User: A tryptophan sits between an arginine and an asparagine in a loop of this target, a helix-turn-helix protein from Hyphomicrobiales. The binder is an antibody Fv, numbered sequentially along each chain.

Target: MAHVSSHTSVQPDEWLCTKEVARLTKLSPSLYEKARLPGRWNGLPWYKIGGRVLYRKSEVLAWMDSFRIEGGVRHV

Starting Fv: VH: EVKLDETGGGLVQPGRPMKLSCVASGFTFSSLYMNWVRQSPEKGLEWVAQINRASQSYETYYSDSVKGRFTISRDDSKSSVYLQMNNLRVEDMGIYYCTGRYYLDIYWGQGTSVTVSS VL: DVVMTQTPLSLPVSLGDQASISCRSSQSFENFIGLGFIRWYLQKPGQSPKVLIYKLSERASGVPDRFSGSGSGTDFTLKISRVEAEDLGVYFCSQSYYSPPTFGGGTKLEIK

How are swaps judged?

Advisor: Structures and outcomes alike are computed, not measured, with each mutant judged by a model's view of its interface. Each is compared with the incumbent, the best design so far. The starting Fv has no reliably predicted position on the target.

User: What does light-chain S99R do, in CDR-L3?

Advisor: It ranks higher and becomes the incumbent. The arginine lies against target G39 and W41, hydrogen bonding to R40's backbone and, through its own backbone, to G39's. A long side chain with hydrogen-bond donors plausibly suits this loop's exposed carbonyls.

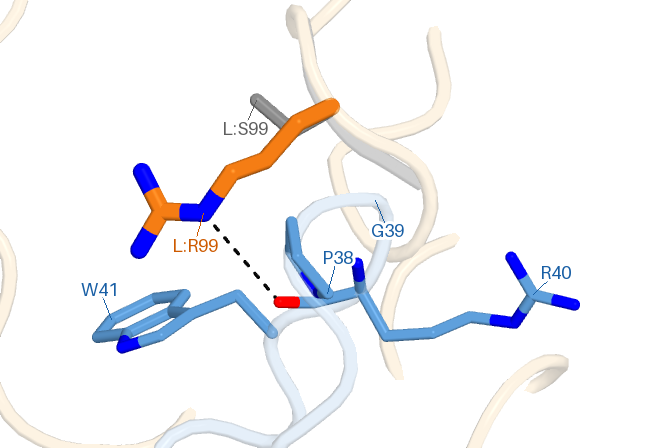
Light-chain S99R beside target P38 to W41, with the old side chain gray, the new orange and the target blue. In every panel, a dashed line is a polar contact in that particular model; the description keeps to bonds found in a majority of the models.

User: And heavy-chain S57D, in CDR-H2?

Advisor: It is predicted to be neutral and is not kept. Neither serine nor aspartate holds a steady target contact.

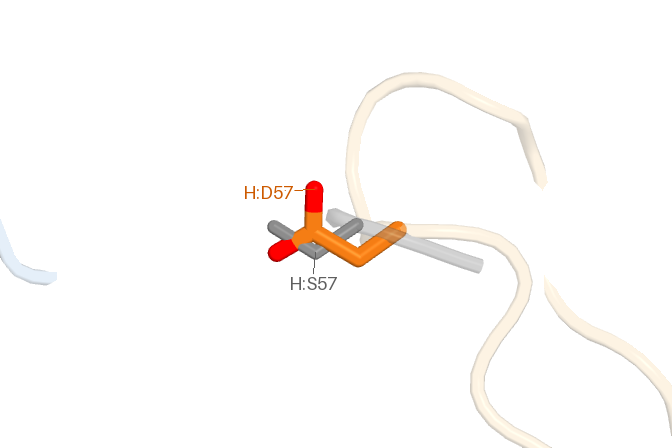
Heavy-chain S57D, with no target residue near enough to draw.

User: What about heavy-chain L104Q with light-chain K55I?

Advisor: The mutant is far less likely to bind, by the model, and has no dependable placement. In the incumbent, the CDR-H3 leucine rests on target S66 and F67, while the CDR-L2 lysine hydrogen bonds to the backbone of S66 and R68. Glutamine is more polar than leucine, and isoleucine's side chain cannot donate hydrogen bonds, so either swap could be responsible.

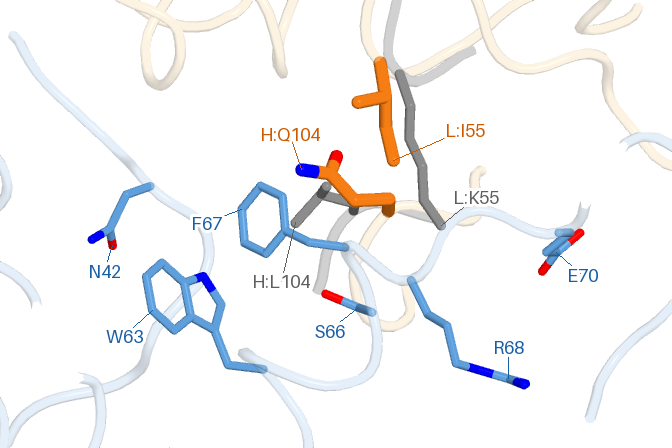
Heavy-chain L104Q and light-chain K55I, overlaid on the earlier pose near target S66, F67 and R68.

User: Heavy-chain Y103E and L104F together?

Advisor: They rank far lower, leaving the docking uncertain. The original CDR-H3 tyrosine sits on target A62 and W63, and the leucine on S66 and F67. A charge may be unwelcome on this largely nonpolar helix face, or phenylalanine may be too bulky.

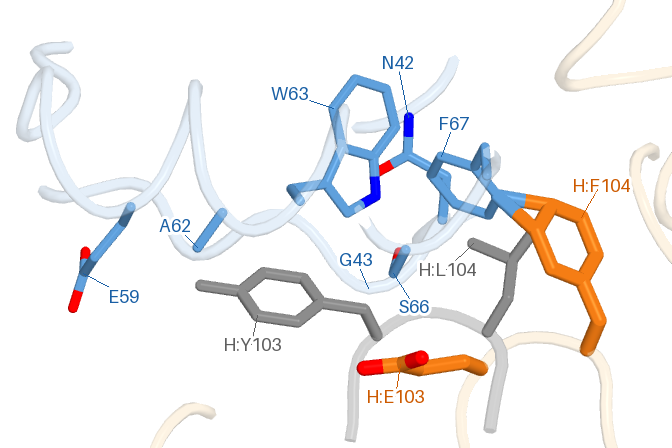
Heavy-chain Y103E and L104F near target A62, W63, S66 and F67.

User: How does heavy-chain Y102R fare?

Advisor: It is predicted to be beneficial and joins the incumbent. This CDR-H3 position has no consistent target contact before or after, so contacts do not explain the gain.

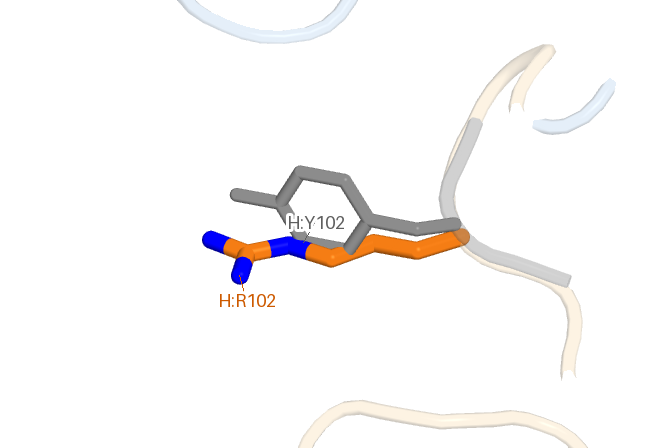
Heavy-chain Y102R, with no target residue in drawing range.

User: What happens with light-chain K55S?

Advisor: The mutant ranks far lower, and the model cannot place it with confidence. Serine is probably too short to replace lysine's hydrogen bonds to the target backbone at S66 and R68.

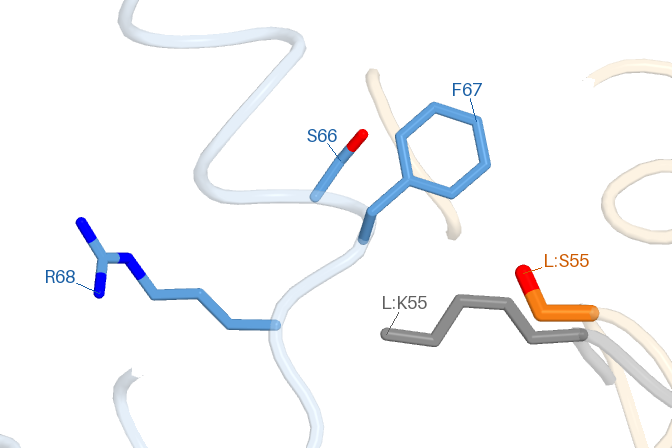
Light-chain K55S, overlaid on the earlier pose beside target S66, F67 and R68.

User: Heavy-chain Q50I plus light-chain E58Q?

Advisor: That pair is predicted to be deleterious. In CDR-H2, isoleucine packs against target W41, which glutamine only grazes. In CDR-L2, the new glutamine trades glutamate's contact with target I69 for packing on E70 and a hydrogen bond to its backbone. These plausible-looking contacts leave the drop unexplained.

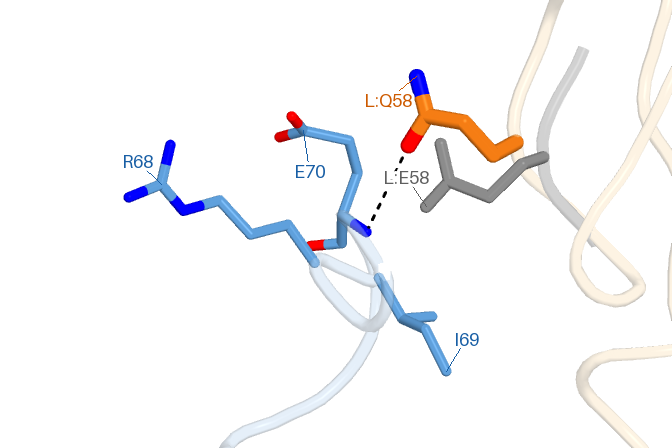
Light-chain E58Q beside target R68, I69 and E70.

User: What does light-chain K55R do?

Advisor: By the model, it makes the Fv far less likely to bind. Arginine lies against target S66 and F67 and keeps the hydrogen bond to S66's backbone, but loses the one to R68's. Since serine also fares badly, the site seems to need lysine's reach and compact tip, beyond positive charge alone.

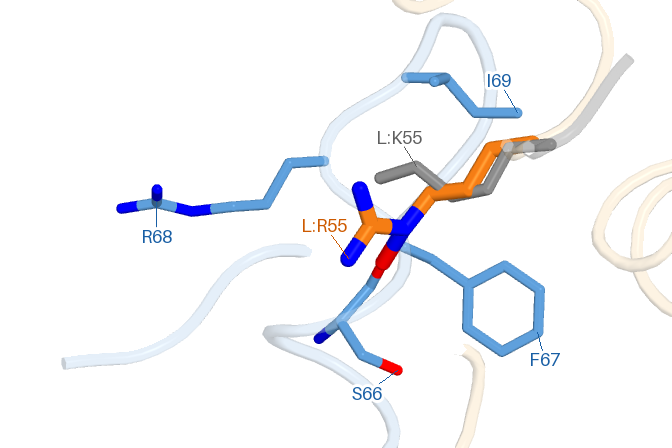
Light-chain K55R beside target S66 to I69.

User: And heavy-chain Y33V with R53V?

Advisor: They are predicted to be strongly deleterious, with no settled docking. The incumbent's CDR-H1 tyrosine leans on target W41. Its CDR-H2 arginine touches target P45, hydrogen bonds to Y47 and forms a salt bridge with target E59. Short valines probably cannot span those gaps, though the blame cannot be divided.

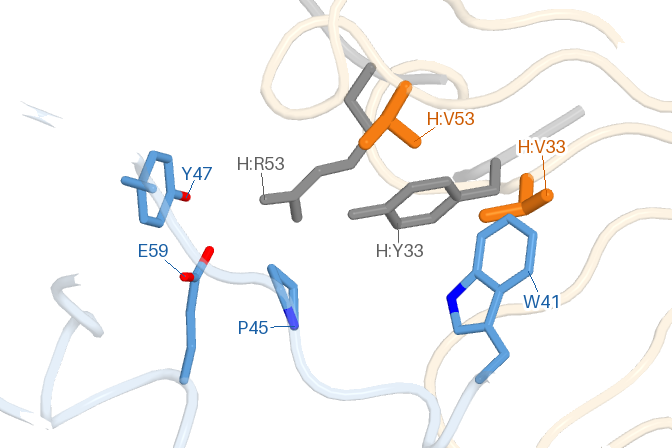
Heavy-chain Y33V and R53V near target W41, P45, Y47 and E59.

User: What about heavy-chain R53L, A54K and R101Q?

Advisor: This mutant ranks higher and takes over as incumbent. Leucine keeps the contact with target P45 while giving up arginine's polar links, so those are dispensable here. Position 54 stays out of steady contact, and in CDR-H3 glutamine rests on target W41 as arginine does.

Elsewhere, heavy-chain S55 gains hydrogen bonds to the target backbone at W46 and K48, and heavy-chain Q56 meets W46. Packing is lost between heavy-chain Y103 and target E59, light-chain I33 and target N42, and light-chain Y97 and target W41. CDR-H2 settling against the target's strand may explain the gain, but no single swap can take credit.

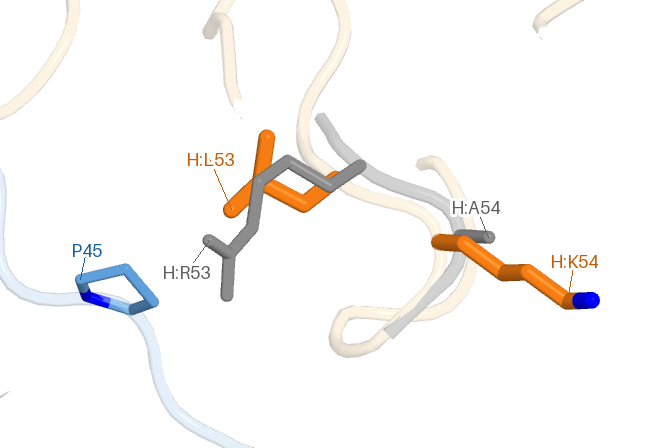
Heavy-chain R53L and A54K near target P45, with the old binder overlaid on the new pose.

User: Heavy-chain Q56Y with light-chain Y97E?

Advisor: The pair ranks far lower and has no trustworthy placement. In the incumbent, the glutamine touches target W46, while the CDR-L3 tyrosine lies along R40 and makes a backbone-to-backbone hydrogen bond with W41. Glutamate might complement R40's charge, but it lacks tyrosine's broad ring. Crowding at W46 is another possible cause.

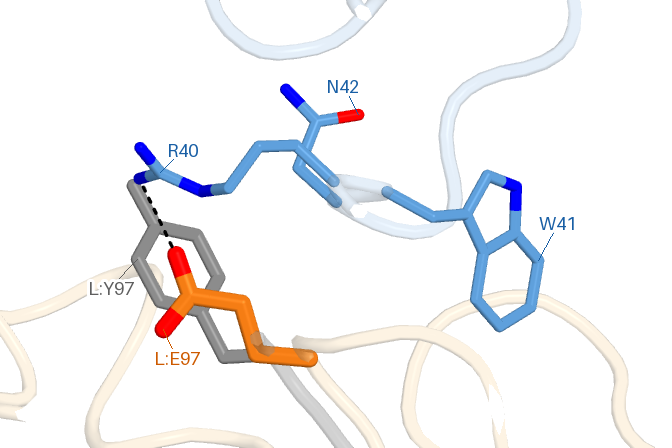
Light-chain Y97E beside target R40, W41 and N42.

User: What if heavy-chain S57D comes with light-chain L56A?

Advisor: The Fv is more likely to bind, by the model, and both swaps are kept. Aspartate forms a salt bridge with target K48, where serine has no steady partner. Light-chain position 56, in CDR-L2, stays clear of the target, while light-chain F32 gains contact with target M64. S57D is neutral on the earlier incumbent, so the intervening CDR-H2 changes may bring K48 within reach, though L56A could also contribute.

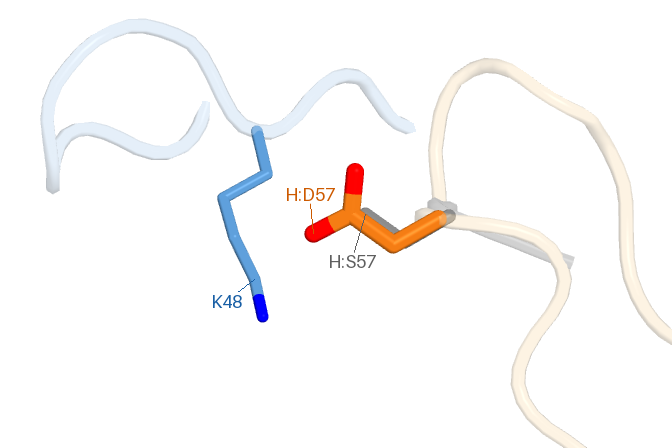
Heavy-chain S57D beside target K48.

User: And light-chain S96G?

Advisor: It ranks about level, so the incumbent stays. Serine and glycine both merely brush target W41, suggesting that this CDR-L3 hydroxyl adds little.

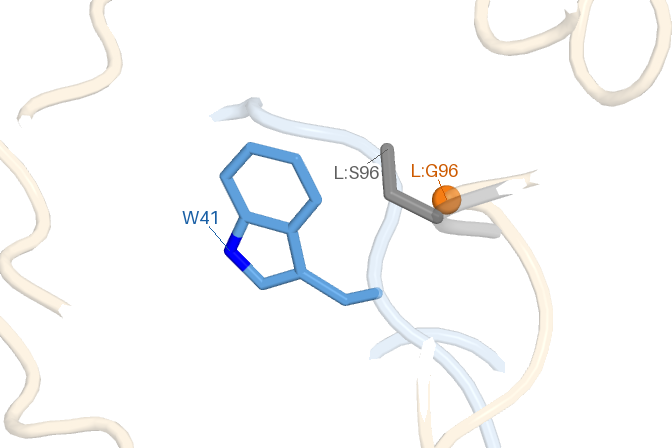
Light-chain S96G near target W41.

User: How about light-chain G34A, in CDR-L1?

Advisor: The model finds it less likely to bind. Neither residue holds a target contact, yet heavy-chain E59 loses its salt bridge with target K48. Glycine may permit a loop shape that alanine strains, but the link to that loss is unclear.

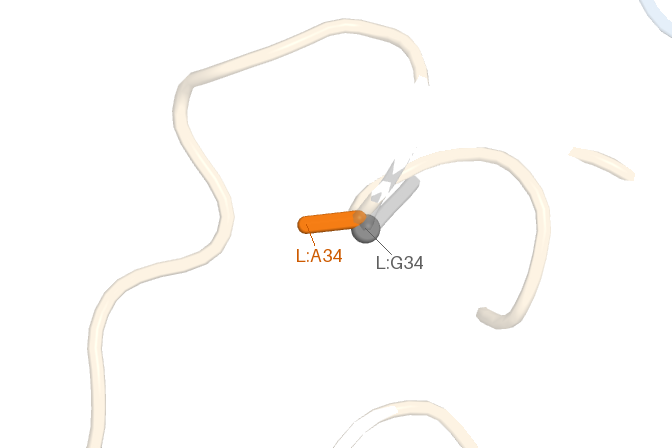
Light-chain G34A, with no target residue close enough to show.

User: Light-chain S96G together with P101A?

Advisor: The combination is predicted to be neutral and is not kept. Position 96 still only skims target W41, and position 101, also in CDR-L3, makes no lasting contact either way. Heavy-chain Y33 gains a hydrogen bond to target L44's backbone without evident benefit.

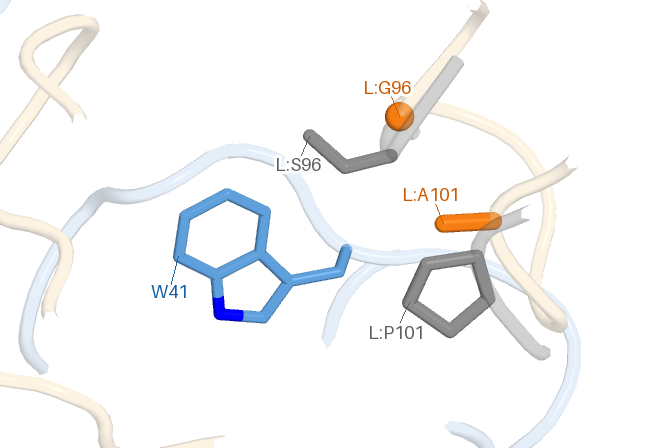
Light-chain S96G and P101A near target W41.

User: Which design comes out best?

Advisor: The one carrying light-chain L56A and S99R with heavy-chain R53L, A54K, S57D, R101Q and Y102R. It ranks far higher than the start, and its predicted interface is confident.

Final Fv: VH: EVKLDETGGGLVQPGRPMKLSCVASGFTFSSLYMNWVRQSPEKGLEWVAQINLKSQDYETYYSDSVKGRFTISRDDSKSSVYLQMNNLRVEDMGIYYCTGQRYLDIYWGQGTSVTVSS VL: DVVMTQTPLSLPVSLGDQASISCRSSQSFENFIGLGFIRWYLQKPGQSPKVLIYKASERASGVPDRFSGSGSGTDFTLKISRVEAEDLGVYFCSQSYYRPPTFGGGTKLEIK

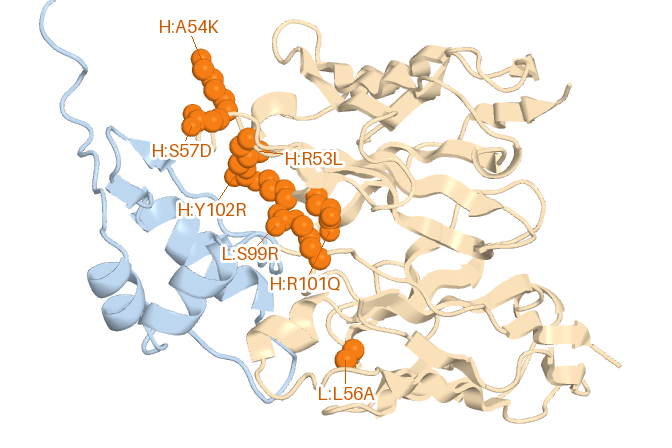
The final complex, with the target pale blue, the binder pale orange and changed side chains as orange spheres.

User: What does this target want from a binder?

Advisor: The predictions favor surrounding target W41 with heavy-chain Y33 and Q101 and light-chain F37 and R99, while light-chain R99 and Y97 hydrogen bond to that loop's backbone. The target's A62 to F67 helix face takes aromatic and aliphatic side chains: heavy-chain Y103 and L104, and light-chain F32 and I33. At the helix's end, they favor lysine specifically at light-chain 55. Along target P45 to K48, they favor heavy-chain L53 for packing, S55 for backbone hydrogen bonds, and acidic heavy-chain D57 and E59 facing the lysine.

They argue against replacing light-chain K55 or G34. Less certainly, because those swaps come in pairs, they also discourage trading the contacting tyrosines for small or acidic residues, or altering heavy-chain L104.